Researcher: This site on a Caudoviricetes helix-turn-helix DNA binding domain protein mixes acidic side chains and a lysine with prolines and aromatic rings. How does an antibody Fv cover the nonpolar parts without leaving charges unpaired?

The target is: METTWTDDTPDNSTIGRTPAQIEALIDELKANPGKWAVYSEHVSRGAARQRVHSLKSSPSYADYPLIWRTKRTEPGNVHAPVQVLVCWAAE

The starting Fv is: VH: EVQLVESGGGLVQPGGSLRLSCAASGFTISRYAMHWVRQAPGKGLEWVAGIRVPFGSTYYADSVKGRFTISADTSKNTAYLQMNSLRAEDTAVYYCAREEPKHYFGFAYWGQGTLVTVSS VL: DIQMTQSPSSLSASVGDRVTITCRASQDINKYLAWYQQKPGKAPKLLISWASRLQSGVPSRFSGSGSGTDFTLTISSLQPEDFATYYCQQDYTKLLTFGQGTKVEIK

The predicted pose of the binder on its target:
């Protein structure tokens, strides 16, 4: 599974990741600090926020310097899907 | 308090085997990457092996690949280094260390080290 | 593998001197560089991570700088407890590597 970067707003969503896919994502984020990737897409902001909450506490992600955000795919359209975005902090 | 304690070092003949242990306390290894670093007498530090416990993935320096195996037992909160086909150049103090990715890497916690001597 | 080359291999200095140690990576490692201090018979102590991020409890006379391939550790005013061997380490790749070390000795 290839990491989808947000700069060009790709329309692919990701569904569930194996441990190998998670590790590959972690390594790609590490190599590109400060750059945002699309992690997943959800039907609502509530669903996306719930996913972010669980991801922040996940043993696979919790020990990495990751920031998570949600973003509507169409600004101003509350019915548009909402993306979960992830970034390796560039401090 | 985070603490790492190595054990299992000693004198071994060339071609022999040893298993080193790194007992962790004050944290659970299941969430971390754990590493072995060795230092030959009078020499510098050499990274040997690492395990990313959440993924079970392992990584080795070319000098030990195929001979050494790093592993972890989360029920005992302990990392191991199985060393086979030992050579004189494997003589060193072996440290275990915890990787700190959330604090932008580096090994902030080290054990006291255990000496392995490979001599006939 | 990424080779890390420290310079100098050793140096002599007096208390109060400004000491500069350099580390060069064989390829771009961004800022994935750490500095350690080691005294005889002891485990290494992490001083700096992310090229310039000072670890908790490390005196402010220590500083790090650089990115890419060239990195520097500076001790602004050397103290008696700073006589030790210093190592750089990259963790940009999964195969971690240390520099060969720089011994700082009393003049």
């Amino acid at each position: 599974m290839e990491t989808t970067w947000t700069d060009d707003t790709p329309d692919n969503s990701t569904i569930g990741r194996t441990p190998a896919q998670i590790e590959a994502l972690i390594d790609e984020l590490k190599a590109n600090p400060g750059k945002w990737a699309v992690y997943s897409e959800h039907v609502s902001r509530g669903a996306a926020r719930q996913r972010v909450h669980s991801l922040k506490s996940s043993p696979s992600y919790a020990d990495y310097p990751l920031i998570w955000r949600t973003k509507r795919t169409e600004p101003g359209n509350v019915h548009a899907p909402v993306q979960v975005l992830v970034c390796w902090a560039a401090e | 308090e985070v603490q790492l304690v190595e054990s299992g070092g000693g004198l071994v003949q060339p071609g022999g085997s040893l298993r080193l242990s790194c007992a962790a306390s004050g944290f659970t290894i299941s969430r971390y990457a754990m590493h072995w670093v060795r230092q030959a007498p009078g020499k510098g530090l050499e990274w040997v092996a690492g395990i990313r416990v959440p993924f079970g993935s392992t990584y080795y320096a070319d000098s030990v690949k195929g001979r050494f195996t790093i592993s972890a037992d989360t029920s005992k909160n302990t990392a191991y280094l199985q060393m086979n086909s030992l050579r004189a150049e494997d003589t060193a103090v072996y440290y275990c260390a915890r990787e700190e990715p959330k604090h932008y890497f580096g090994f902030a916690y080290w054990g006291q080290g255990t000496l392995v001597t490979v001599s006939s | 593998d990424i080779q890390m080359t420290q310079s100098p291999s050793s140096l002599s200095a007096s208390v109060g001197d400004r000491v500069t140690i350099t580390c060069r990576a064989s390829q771009d490692i961004n800022k994935y560089l750490a500095w350690y201090q080691q005294k005889p018979g002891k485990a290494p102590k992490l001083l700096i991570s992310w090229a310039s991020r000072l670890q908790s409890g490390v005196p402010s006379r220590f500083s790090g700088s650089g990115s890419g391939t060239d990195f520097t550790l500076t001790i602004s005013s050397l103290q008696p407890e700073d006589f030790a061997t210093y190592y750089c380490q990259q963790d940009y790749t999964k195969l971690l590597t240390f520099g060969q070390g720089t011994k700082v000795e009393i003049k």

Modeller: The structures and binding effects here are all predictions, and experiments might tell a different story. Numbering is sequential along each chain. Binder residues carry VH or VL, and the rest belong to the target.

Researcher: VH Ser57 hydrogen-bonds to Glu23, VH Pro101 rests on Asp63 and Tyr64, and VH Phe105 and VL Tyr32 both meet Lys30 and Trp88. What does VH S57F/P101T/F105M with VL Y32F do?

Modeller: It is predicted to destabilize the complex, so the starting design remains the parent. No reliable pose emerges. Removing two hydrogen-bonding hydroxyls may contribute.

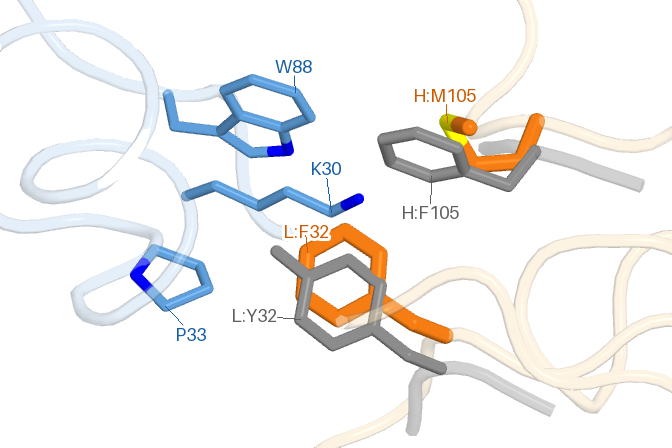
VL Y32F and VH F105M near Lys30, Pro33 and Trp88, with old side chains gray, new ones orange and target residues blue. The close-ups each come from a single predicted structure, whose polar contacts are dashed; the text follows the consensus of the predictions, so the two can differ.

Researcher: And VH P54R/H103S with VL N30K/Y92L? VH Pro54 grazes Pro59, VL Asn30 grazes Pro33, and VL Tyr92 brushes Lys30 and Ala31. VH His103 has no lasting contact.

Modeller: This mutant is predicted to stabilize the complex and becomes the parent. VH Arg54 lies against Pro59 and Ser60, hydrogen-bonding to the Pro59 backbone, while the VL Leu92 backbone bonds to Lys30. Firmer contacts probably help, though no substitution is isolated.

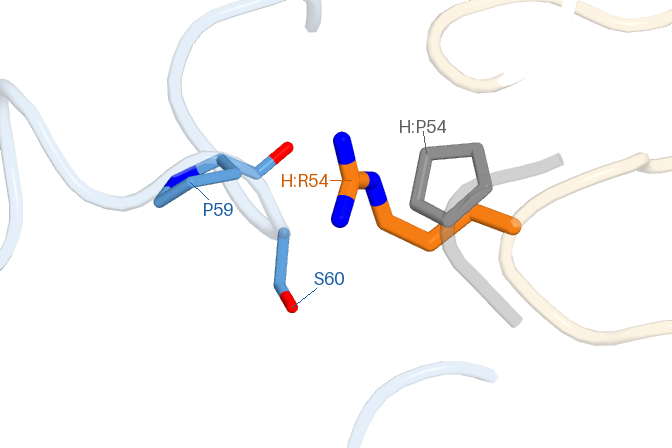
VH P54R beside Pro59 and Ser60.

Researcher: VH Phe55 covers Pro19, Ile22 and Glu23. What about VH F55P/S57A with VL Y32W/L92M, which also alters partners of Glu23, Lys30 and Trp88?

Modeller: Strong destabilization is predicted, with no dependable pose. Proline probably cannot cover the helix as a phenyl ring does, and alanine lacks serine's hydroxyl.

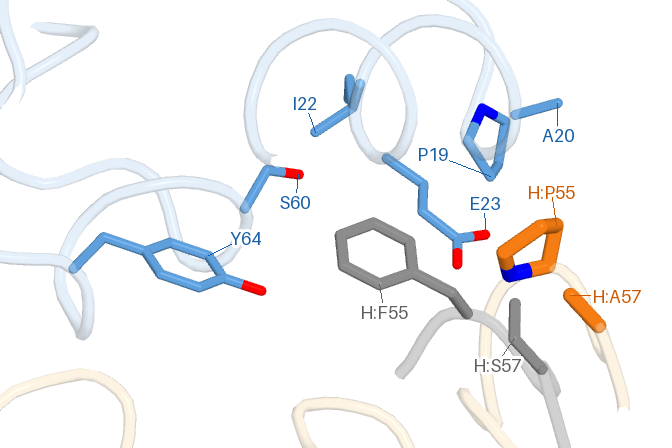
VH F55P/S57A near Pro19, Ile22, Glu23 and Tyr64.

Researcher: Consider VH R52H/Y104I with VL D91R/L92N. VH Arg52 forms salt bridges with Glu23 and Asp27, VH Tyr104 touches Pro65, and both VL backbones bond to Lys30.

Modeller: It is predicted to destabilize the complex greatly. The geometry is uncertain, but histidine, shorter and mostly neutral, seems unlikely to bridge both acids.

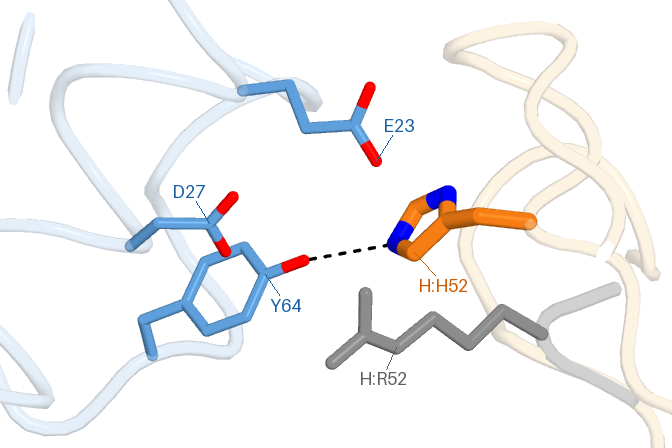
VH R52H with Glu23, Asp27 and Tyr64.

Researcher: VH Arg31 pairs with Asp63. How does VH R31L/R52E/S57H fare, changing that residue and partners of Glu23 and Asp27?

Modeller: The predicted complex is much less stable, and its arrangement is unclear. Removing two positive charges and adding a negative one plausibly clashes with this acidic surface.

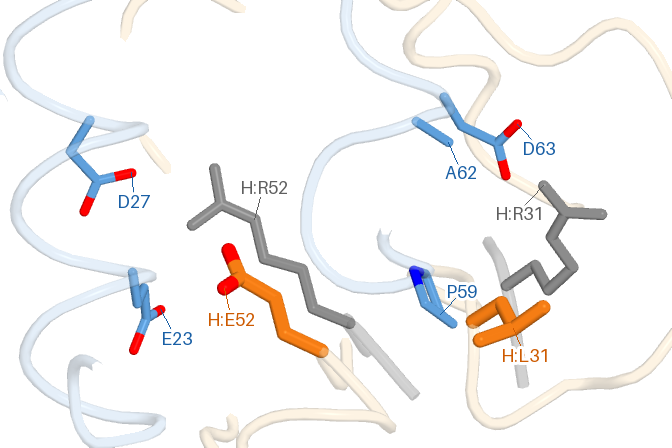
VH R31L/R52E near Glu23, Asp27 and Asp63.

Researcher: What of VH R52P with VL Y32K, replacing the acid-bridging arginine and the tyrosine that hydrogen-bonds to Trp88 and the Lys30 backbone?

Modeller: That pair is predicted to destabilize the complex severely and yields no trustworthy pose. Proline cannot form salt bridges, and the new lysine may repel Lys30.

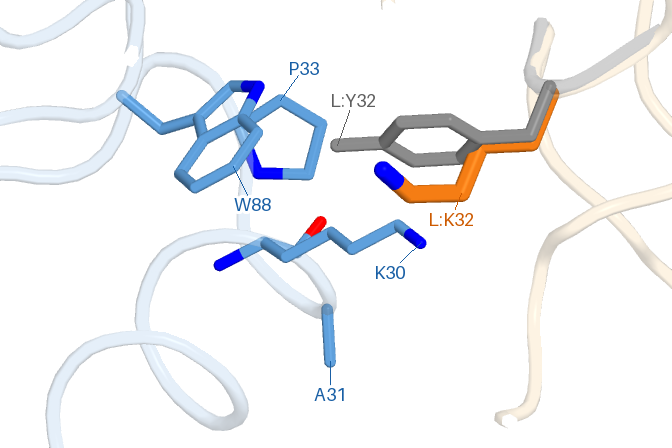
VL Y32K laid onto the parent's pose, near Lys30 and Trp88.

Researcher: And VH R31L/F55I with VL L92M, where the old residues meet Asp63, the helix around Ile22, and Lys30, respectively?

Modeller: Again a large destabilization is predicted, without a clear placement. Losing the salt bridge or the aromatic ring could be responsible.

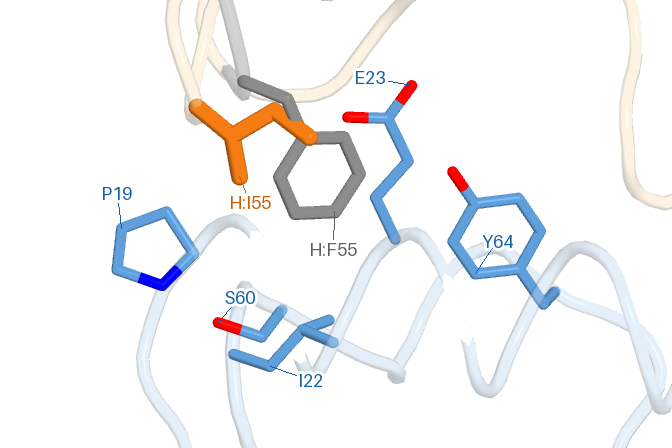
VH F55I near Pro19, Ile22 and Glu23.

Researcher: VL Lys30 only skims Ala31, and VL Lys94 pairs with Asp27. What follows from VL K30V/K94R?

Modeller: It is predicted to stabilize the complex, and both substitutions carry forward. VL Val30 sits against Pro33, while VL Arg94 keeps the salt bridge and also reaches Glu23. Either added contact could explain the gain.

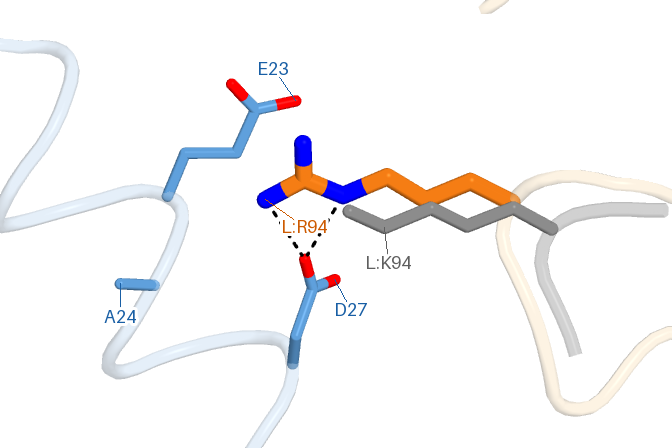
VL K94R beside Glu23, Ala24 and Asp27.

Researcher: VH Lys102 bonds to the Ala62 backbone and lies along Asp63 and Tyr64. What about VH K102R?

Modeller: Predicted stability is about unchanged, so the parent stays. Arginine keeps the Ala62 bond and Asp63 contact, apparently doing much the same job.

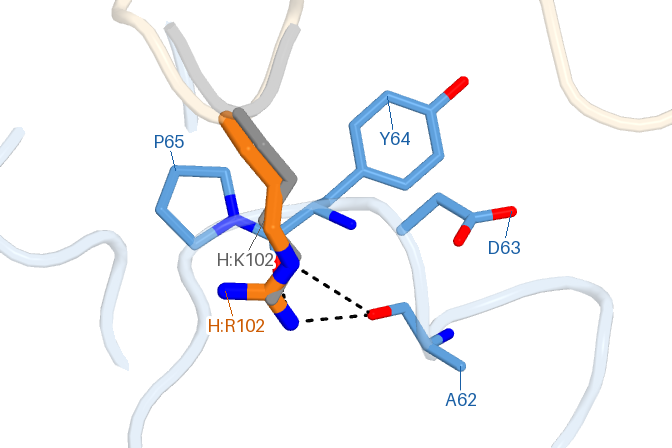
VH K102R with Ala62, Asp63, Tyr64 and Pro65.

Researcher: VH Tyr104 now leans on Glu91. What happens with VH Y104P?

Modeller: The substitution is predicted to stabilize the complex and is kept. Proline makes no persistent contact, but VH Glu99 gains a salt bridge with Lys30, and VH Phe105 trades Lys30 for Pro65. Proline may shape the loop to place its neighbours better.

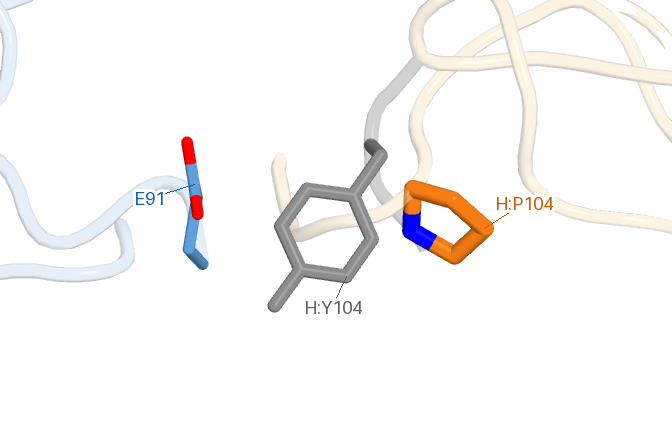
VH Y104P near Glu91.

Researcher: And VH R31K/F55R? The arginine pairs with Asp63, and the phenylalanine now spans Pro19, Ile22, Glu23, Ser60 and Tyr64.

Modeller: This is predicted to destabilize the complex sharply. VH Lys31 hardly reaches Asp63, VH Arg55 makes only a bond to the Pro19 backbone, and VH Arg52 loses its salt bridges. A charge probably suits that largely nonpolar patch poorly, though either substitution could contribute.

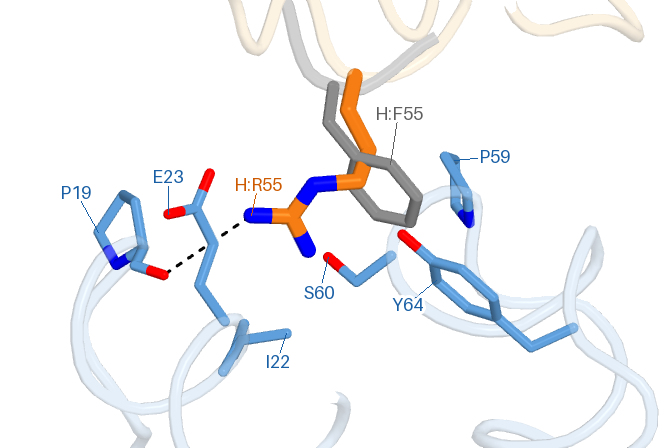
VH F55R near Pro19, Ile22, Glu23 and Tyr64, with the parent laid onto the mutant's pose.

Researcher: Take VH R31Q with VL Y32E/L92S/R94S. Together, the old residues touch Asp63, Lys30, Trp88, Ala31, Glu23 and Asp27.

Modeller: The prediction is a far less stable complex with no settled pose. Removing arginines that pair with acids, along with the ring against Lys30, probably costs too much.

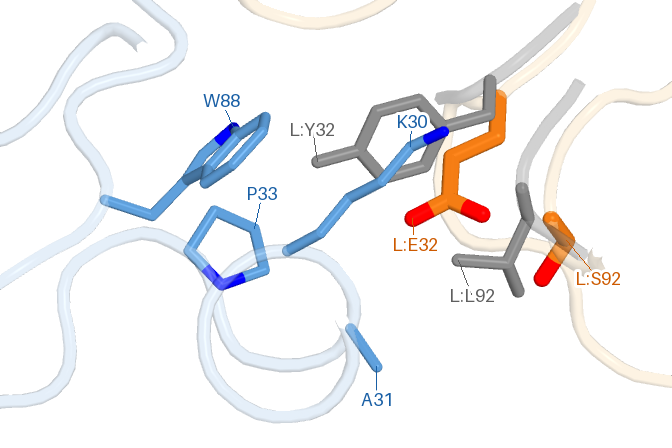
VL Y32E/L92S laid onto the parent's pose, near Lys30, Ala31 and Trp88.

Researcher: VL Leu96 has no regular target contact. What does VL L96Y do?

Modeller: It is predicted to destabilize the complex strongly. Tyrosine finds no steady partner either, while VH Arg31 loses Asp63 and VH Arg54 picks it up. The effect seems indirect, and the contacts do not explain its size.

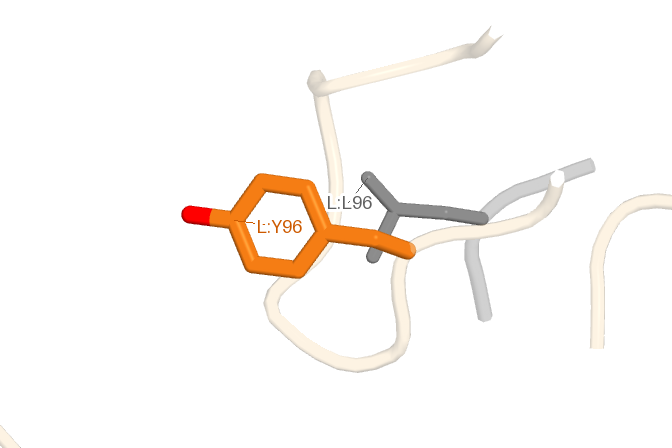
VL L96Y, with no target residue close enough to draw.

Researcher: VH Pro101 rests on Tyr64. How about VH P101I?

Modeller: Destabilization is predicted. Isoleucine touches both Asp63 and Tyr64, but hydrogen bonds from VL Arg53 to Ala90 and VL Leu92 to Lys30 disappear. Proline's rigidity may matter more than added contact.

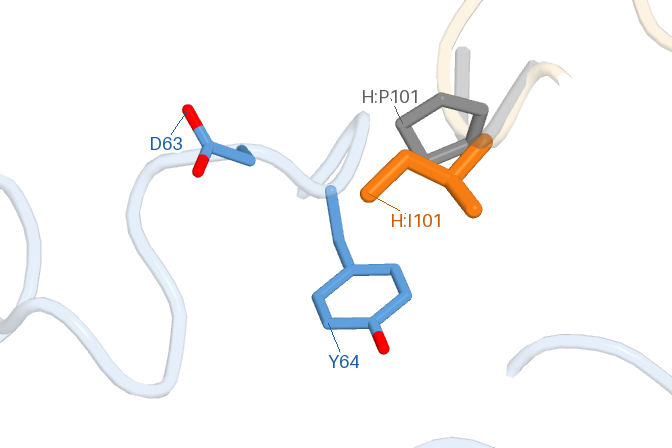
VH P101I beside Asp63 and Tyr64.

Researcher: What about VH K102R with VL L95P/L96Y? VH Lys102 now lies along Asp63, Tyr64 and Pro65, and neither leucine steadily touches the target.

Modeller: Together they are predicted to stabilize the complex, and all are kept. VH Arg102 hydrogen-bonds to the backbones of Ala62, Asp63 and Tyr64, and VL Tyr96 bonds to Lys30. Alone, the arginine is neutral in an earlier parent and the tyrosine harmful. VL Pro95, without steady contact itself, may reposition the tyrosine, but its effect is not isolated.

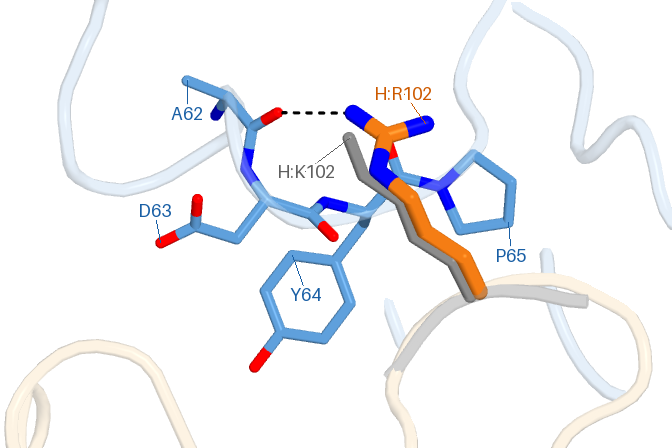
VH K102R alongside Ala62, Asp63, Tyr64 and Pro65.

Researcher: Which design is best overall?

Modeller: That mutant, whose complex is predicted to be far more stable than the starting one. It carries VH P54R/K102R/H103S/Y104P and VL N30V/Y92L/K94R/L95P/L96Y.

Its sequence is: VH: EVQLVESGGGLVQPGGSLRLSCAASGFTISRYAMHWVRQAPGKGLEWVAGIRVRFGSTYYADSVKGRFTISADTSKNTAYLQMNSLRAEDTAVYYCAREEPRSPFGFAYWGQGTLVTVSS VL: DIQMTQSPSSLSASVGDRVTITCRASQDIVKYLAWYQQKPGKAPKLLISWASRLQSGVPSRFSGSGSGTDFTLTISSLQPEDFATYYCQQDLTRPYTFGQGTKVEIK

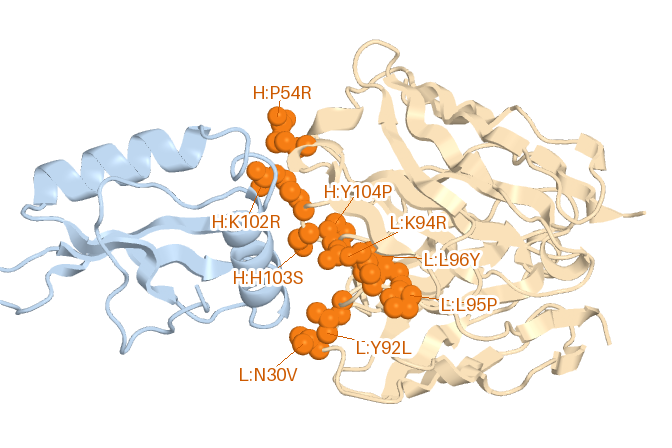
The final complex, with the target pale blue, the binder pale orange and side chains that differ from the start as orange spheres.

Researcher: What does this target want from a binder?

Modeller: The predictions favor arginines facing its acids: VH 31 and 54 at Asp63, VH 52 at Glu23 and Asp27, and VL 94 at Asp27. They favor hydroxyls at VH 57 and 59 for Glu23, and aromatic rings at VH 55 against Pro19 and Ile22, VH 105 against Pro65 and Trp88, and VL 50 against Pro33. Lys30 is served by VH Glu99, VL Tyr32 and VL Tyr96, while prolines at VH 101 and 104 appear to shape their loop.

They disfavor mutants that strip those arginines, replace VH Phe55 or VL Tyr32, or introduce VL Tyr96 without its accompanying substitutions. Most of these warnings come from combined substitutions, so they apply more firmly to the pattern than to any single residue.